Researcher: The target is bacterial 7,8-dihydroneopterin aldolase: MSRVVLEGLEFHARHGVFESEAALGARFVVDAELHWAFAGIADDLAAAVNYAAVYASIREEVTGERHLLIEVLADRIARRLLREHGRLEAVTVRVHKPFAPLPGVFRDVYAELTLRAGE

The starting nanobody is: EVQLVESGGGLVQPGGSLTLSCAASGFTDSIAIDAWYRQAPGKKRELVAGIYFQGPASYDDSVKGRFTISRDNAKNSVYLQMNSLRAEDTAVYYCAREYLDPRLRVREVWGQGTLVTVSS

Structure prediction before any mutation:
Amino acid sequence: MSRVVLEGLEFHARHGVFESEAALGARFVVDAELHWAFAGIADDLAAAVNYAAVYASIREEVTGERHLLIEVLADRIARRLLREHGRLEAVTVRVHKPFAPLPGVFRDVYAELTLRAGE
Amino acid sequence: EVQLVESGGGLVQPGGSLTLSCAASGFTDSIAIDAWYRQAPGKKRELVAGIYFQGPASYDDSVKGRFTISRDNAKNSVYLQMNSLRAEDTAVYYCAREYLDPRLRVREVWGQGTLVTVSS
């Protein structure tokens, strides 16, 4: 199965359970894998999933309503992309919170969700 | 029992510098965010600066470039370096921590406050 991936989309947002997170904000990162069949398509923008529109939808979800859980944000993004882009067979969304307020040193914390069309 | 204790307040002239310290005790491996707040006479308590355990700090616009928050994890301490102080910085400064207790409830603990007076 072929895919187009938007990788490492960075946003400033306020997701989390703490009031300090709402006030401070932090960097969040989103990856989106757009699964659809494009082998042999015409060389025309109309023949493809519009990944500029995908980016805009992701930006709206991340920078809009604050959520307590990155799992909820990942779910909302995945469902929105499937709803808006009928050509997609599946989407995988990763929402990263690298500055999660854990008392340790780590590279990353993220939620990953894969949804298929019609689920 | 969890506790925060501030120190370092005092009287300082405009343009001067001061370092506030906040010592935390009674905490163990908990999810937490630390912050400094201030309250001037007759005003609401306001956020000055906050810091995540792993490093990012954020500042109120009125103190950006003049104040620096930092954390020493080995000492379980948080600091506020205040430079280029102005009369409008006069306030009681409070250290605060938001954390999750063992029952996963969001809790907030505050220090007693330390007075900073900026006056000629």

Modeller: Every binding outcome here is judged from a predicted structure, so structures and outcomes alike are computed rather than measured.

Researcher: Numbering each chain sequentially, the first mutation is Glu98 to Lys in the binder's CDR3. The glutamate rests against target Phe18 and Glu19, and hydrogen bonds to Ser20 and the backbone of Glu19 and Ser20. What happens?

Modeller: The design ranks worse, so the starting nanobody remains the parent sequence. No reliable pose emerges, but lysine's side chain cannot accept hydrogen bonds as a carboxylate does, which may explain the drop.

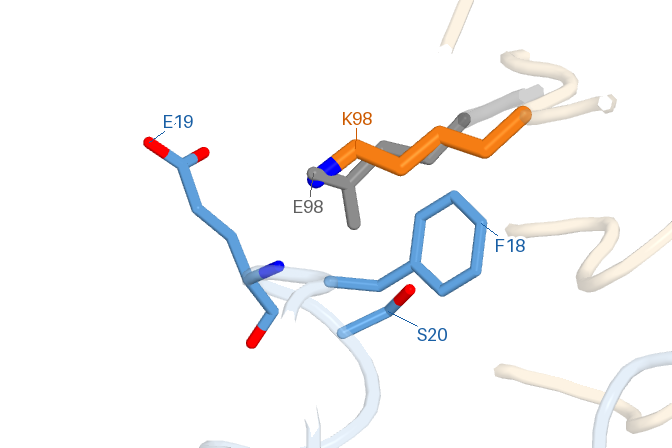
Glu98 to Lys beside target Phe18, Glu19 and Ser20, with the old side chain gray, the new one orange and target residues blue. These views use one predicted model apiece and draw its polar contacts as dashes; a bond that most other predictions lack is treated as absent in the text.

Researcher: What about Gln54 to Glu in CDR2? The glutamine lies along the target's Gly104, Val105 and Phe106.

Modeller: Predicted binding is about the same, and the parent sequence stays. Glutamate keeps only the Val105 contact, while binder Tyr52 picks up target Pro101, perhaps offsetting the loss.

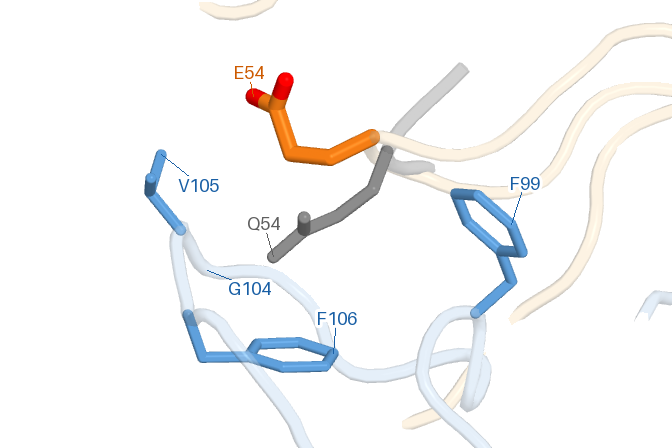
Gln54 to Glu with target Phe99, Gly104, Val105 and Phe106.

Researcher: Suppose Ser58 to Trp in CDR2 comes with Val106 to Met in CDR3. The serine touches target Leu24, and the valine touches target Val17 and Phe18.

Modeller: That pair underperforms in silico and is dropped. Its placement on the target is uncertain. Either larger side chain could crowd the interface, but their effects cannot be separated.

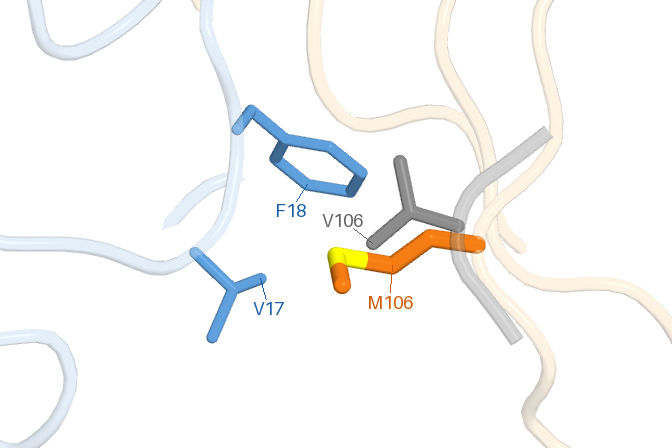
Val106 to Met, laid onto the earlier design's pose, with target Val17 and Phe18.

Researcher: And Ser58 to Ala alone, at that same contact with target Leu24?

Modeller: It ranks level with the parent sequence and is not kept. Alanine still meets Leu24, suggesting that the serine hydroxyl adds little in this pose.

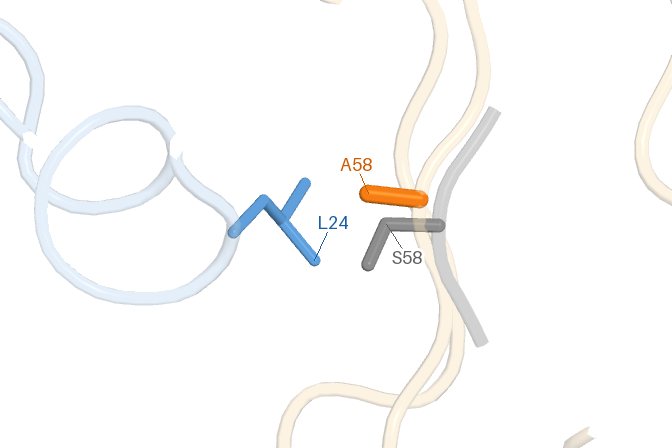
Ser58 to Ala next to target Leu24.

Researcher: Binder Tyr99, in CDR3, only grazes target Phe18. How does Tyr99 to Val fare?

Modeller: Expected affinity hardly changes, so tyrosine stays. The variant's contacts are too uncertain to describe, though the result fits a ring that contributes little to the interface.

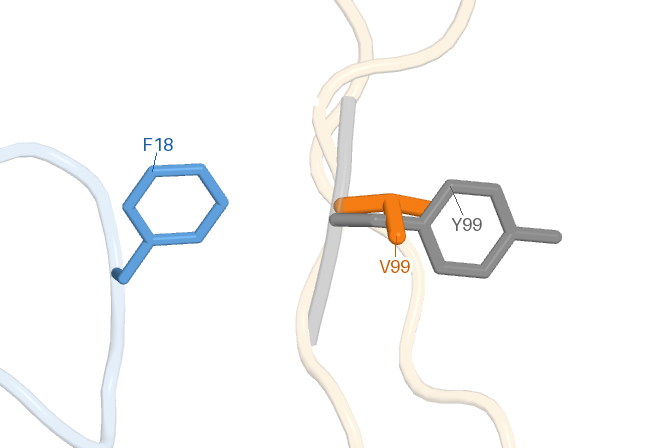
Tyr99 to Val near target Phe18.

Researcher: In CDR2, Phe53 covers target Leu102, Pro103 and Gly104. What does Phe53 to Leu do?

Modeller: The ranking is much the same, and phenylalanine is retained. Leucine touches only Pro103, so a hydrophobic contact with that proline may be most of what this position supplies.

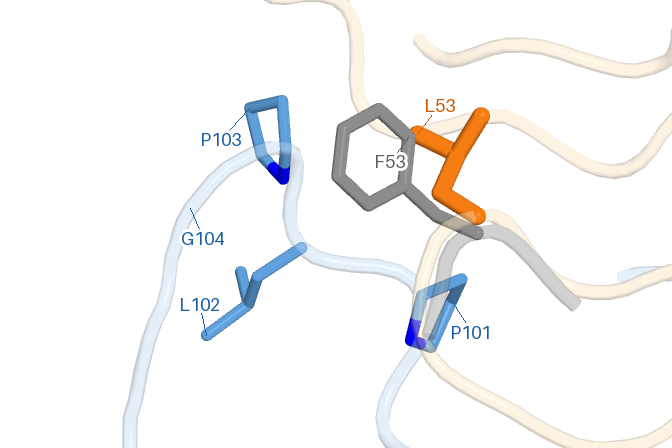
Phe53 to Leu against the target loop from Pro101 to Gly104.

Researcher: Back at the glutamate that hydrogen bonds to target Glu19 and Ser20, what about Glu98 to Leu?

Modeller: This is predicted to impair binding and is set aside. There is no trustworthy pose to inspect. Since both a neutral and a positive replacement fall short, losing the carboxylate's hydrogen bonds is the likely common cause.

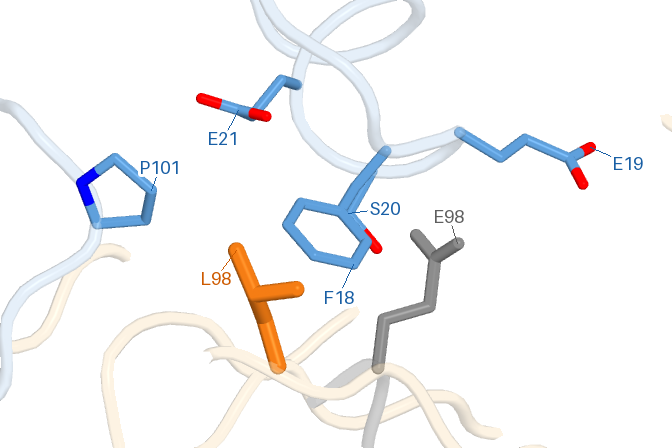
Glu98 to Leu with target Phe18 through Glu21 and Pro101.

Researcher: Now take Ile33 to Asn in CDR1 with Tyr52 to His in CDR2. The isoleucine contacts target Phe18, Ser20 and Glu21. The tyrosine contacts target Glu21, Leu24 and Ala26, and hydrogen bonds to the Gly25 backbone.

Modeller: Together they are expected to reduce affinity, and neither is kept. The binding pose is unresolved. Both mutations remove nonpolar surface, a plausible cost, but either could be responsible.

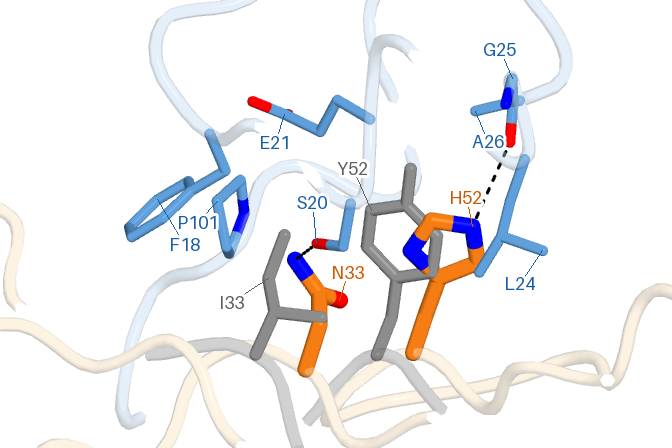
Ile33 to Asn and Tyr52 to His among target Phe18, Ser20, Glu21, Leu24, Gly25 and Ala26.

Researcher: How about Pro56 to Gly in CDR2 with Glu108 to Lys in CDR3? The proline sits against target Phe99, and the glutamate has no consistent target contact.

Modeller: This design ranks better and becomes the parent sequence. Binder Lys108 forms a salt bridge with target Glu19, while Gly56 just brushes Phe99. Binder Tyr52 trades its Leu24 contact and Gly25 hydrogen bond for packing against target Phe99 and Pro101, and binder Gln54 bonds to the backbone of target Pro98. A positive charge facing Glu19 probably helps, and glycine may let CDR2 resettle, but neither mutation is isolated.

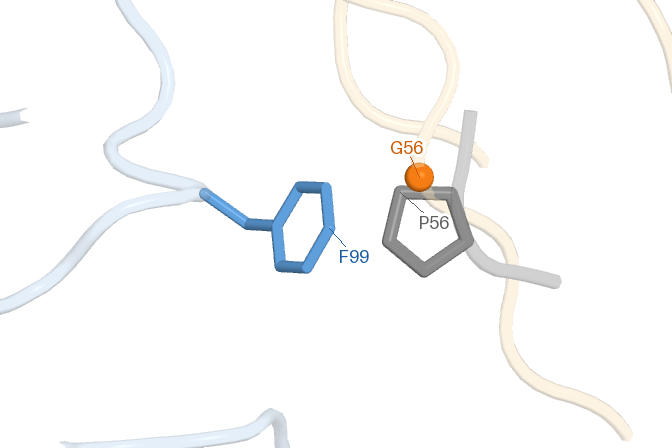
Pro56 to Gly beside target Phe99.

Researcher: In this parent sequence, CDR1's Ile31 touches target Phe18, Pro101 and Leu102. What follows from Ile31 to Thr?

Modeller: It is predicted to bind about equally well, so isoleucine remains. Threonine holds Phe18 and Pro101 but loses Leu102, and binder Tyr52 regains its bond to the target's Gly25 backbone. A smaller branched side chain seems sufficient.

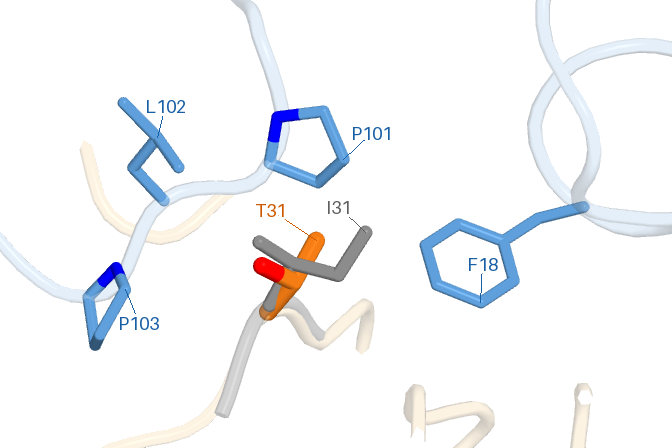
Ile31 to Thr with target Phe18, Pro101, Leu102 and Pro103.

Researcher: Its neighbor Ala32 makes a backbone-to-backbone hydrogen bond with target Pro101. What about Ala32 to Tyr?

Modeller: Tyrosine is expected to enhance affinity and is carried forward. The backbone bond persists, and the new side chain lies against target Pro103. Aromatic rings pair well with proline rings, which likely accounts for the gain.

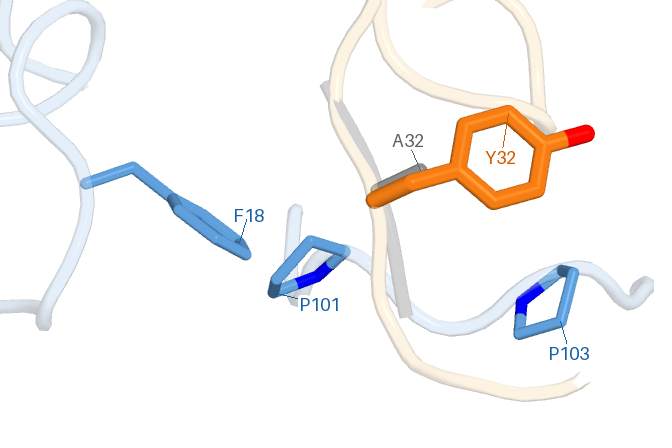
Ala32 to Tyr with target Phe18, Pro101 and Pro103.

Researcher: And Ile33 to Asn by itself? The isoleucine now sits among target Phe18, Glu21 and Pro101.

Modeller: The design ranks far worse and is discarded. It cannot be placed on the target with confidence. A polar amide is probably a poor substitute for hydrocarbon next to the Phe18 and Pro101 rings.

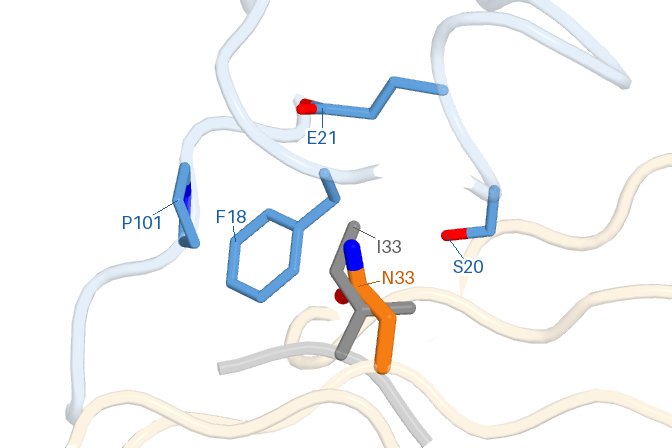
Ile33 to Asn amid target Phe18, Ser20, Glu21 and Pro101.

Researcher: Binder Tyr52 currently leans on target Phe99, Ala100 and Pro101. How does Tyr52 to Thr compare?

Modeller: It outperforms the parent sequence in silico by a wide margin and replaces it. Threonine still reaches Phe99 and Pro101. Binder Gln54 gives up hydrogen bonds to the target backbone at Pro98 and Ala100, bonding instead to the backbone of target Phe106 and touching Val105. The smaller residue may let CDR2 fit this loop more comfortably, although the contacts alone don't explain so large a gain.

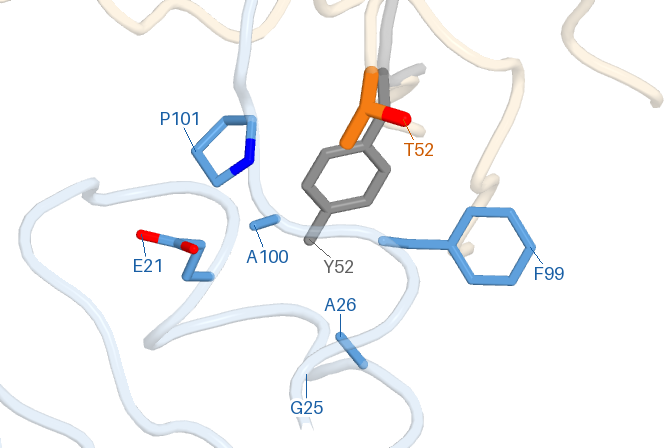
Tyr52 to Thr with target Glu21, Gly25, Ala26 and Phe99 through Pro101.

Researcher: Consider Ile33 to Leu with Ser58 to Trp. The isoleucine meets target Phe18, Glu21 and Pro101, while the serine touches target Leu24 and hydrogen bonds to the Gly25 backbone.

Modeller: The pair is predicted to bind far worse, leaving the parent sequence unchanged. Leucine keeps the same partners, and tryptophan adds packing against target Gly25, Ala26 and Phe99. However, the binder's framework Tyr37 loses its hydrogen bond to target Glu19, and binder Thr52 leaves target Pro101. Tryptophan's bulk or leucine's different branching may shift the binder out of position.

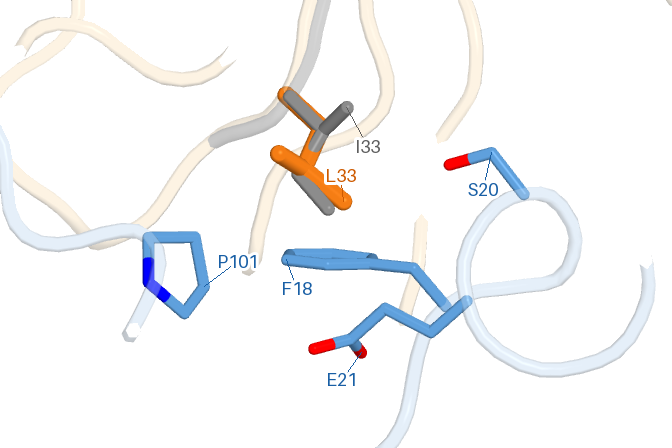
Ile33 to Leu with target Phe18, Ser20, Glu21 and Pro101.

Researcher: What of Gln54 to Lys? The glutamine contacts target Val105 and Phe106, with a hydrogen bond to the latter's backbone.

Modeller: That mutation is predicted to improve binding and joins the parent sequence. Lysine hydrogen bonds to the target backbone at Pro98, Phe106 and Arg107, and runs alongside Phe99 and Phe106. Its amino group likely suits the gathered carbonyl oxygens, while its long hydrocarbon stem suits the phenylalanines.

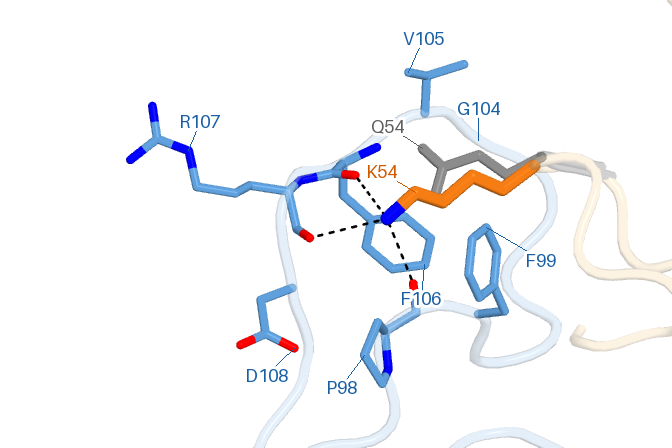
Gln54 to Lys with target Pro98, Phe99 and Gly104 through Asp108.

Researcher: Next, Thr52 to Ile comes with Glu98 to His. The threonine touches target Pro101. The glutamate contacts target Phe18 and Glu19 and keeps its hydrogen bonds to Glu19 and Ser20, though it lies near Glu19's like charge.

Modeller: Expected affinity falls sharply, so both are left out. Isoleucine touches target Phe99 and Pro101, and histidine keeps the packing without the hydrogen bonds. Binder Phe53 gains target Val105, while binder Lys54 loses its bond to target Arg107. Losing the glutamate's bonds may outweigh any relief of repulsion, as the other mutations there suggest, but isoleucine could share the blame.

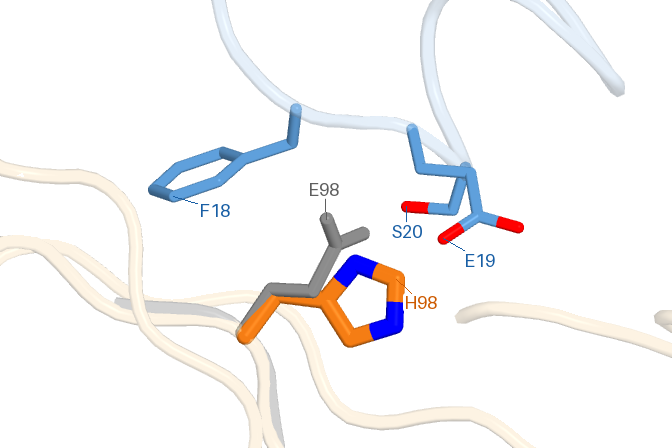
Glu98 to His beside target Phe18, Glu19 and Ser20.

Researcher: What happens with Tyr32 to Arg plus Ile33 to Thr? The tyrosine has its backbone bond to target Pro101 and its contact with Pro103, and the isoleucine touches target Phe18, Glu21 and Pro101.

Modeller: This design underperforms in silico and is not adopted. Arginine retains only the backbone bond, and threonine only Phe18. Binder Asp29 now meets target Pro103 and binder Leu100 meets target Phe18, but these apparently do not make up for the lost packing.

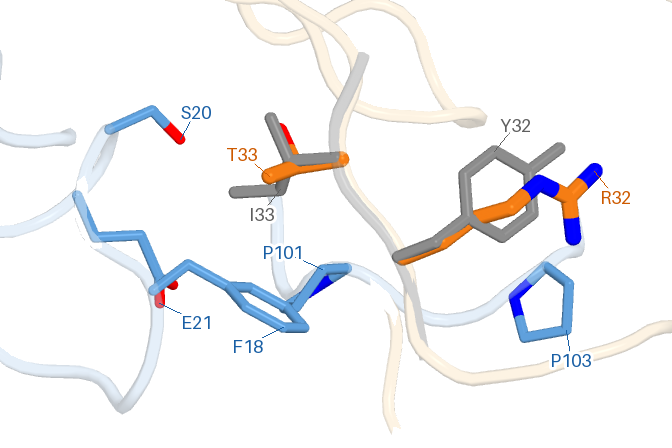
Tyr32 to Arg and Ile33 to Thr with target Phe18, Glu21, Pro101 and Pro103.

Researcher: In the parent sequence, CDR3's Leu100 only skims target Val17 and Phe18. And Leu100 to Thr?

Modeller: It ranks about the same, so leucine stays. Threonine settles against Phe18, but that contact seems to add little.

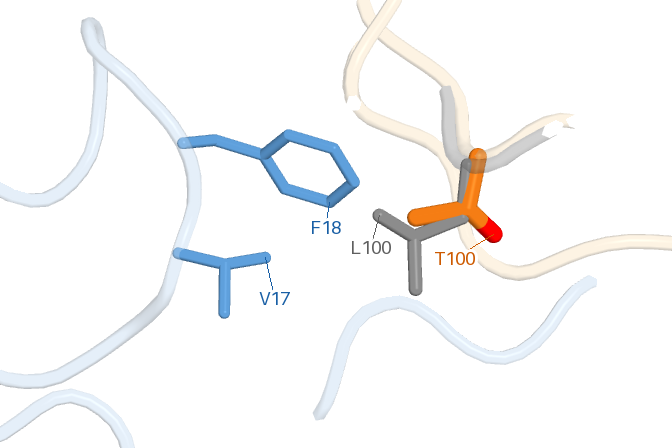
Leu100 to Thr near target Val17 and Phe18.

Researcher: Which design ranks best overall?

Modeller: The one carrying Ala32 to Tyr, Tyr52 to Thr, Gln54 to Lys, Pro56 to Gly and Glu108 to Lys. It has a confidently modelled interface and is predicted to bind far better than the start: EVQLVESGGGLVQPGGSLTLSCAASGFTDSIYIDAWYRQAPGKKRELVAGITFKGGASYDDSVKGRFTISRDNAKNSVYLQMNSLRAEDTAVYYCAREYLDPRLRVRKVWGQGTLVTVSS

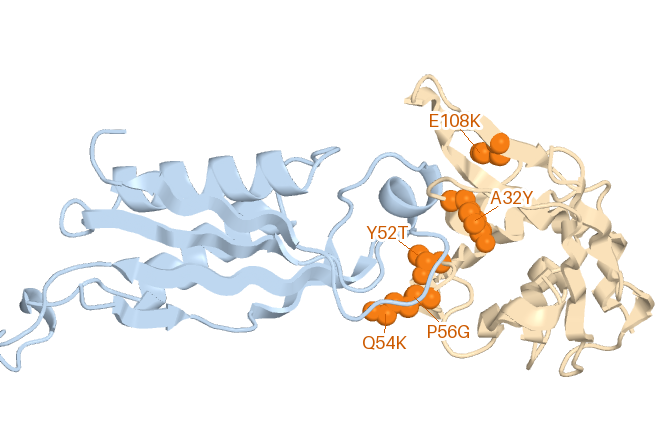
The whole final complex, with the target pale blue, the binder pale orange and side chains that differ from the start as orange spheres.

Researcher: So what does this target want from a binder?

Modeller: The predictions favor gripping the target from Val17 to Gly25 and along the loop from Pro98 to Arg107. On the first stretch, they favor binder Glu98 for hydrogen bonds to target Glu19 and Ser20. Binder Tyr37 and Lys108 also engage Glu19, though the lysine's benefit is seen only together with Gly56. Binder Val106 covers target Val17 and Phe18, binder Leu47 and Ser58 cover target Leu24, and the hydrophobic binder Ile33 bridges target Phe18 and Pro101.

Along the loop, the preferred binder residues are an aromatic Tyr32 against target Pro103, a compact Thr52 against target Pro101, and Lys54 donating hydrogen bonds to the target backbone. Binder positions 31, 53, 99 and 100 tolerate the smaller residues tried.

In the binder, the predictions argue against replacing Glu98 or making position 33 polar. Tryptophan at 58 also deserves caution, because both paired designs containing it rank worse, even where it touches more of the target.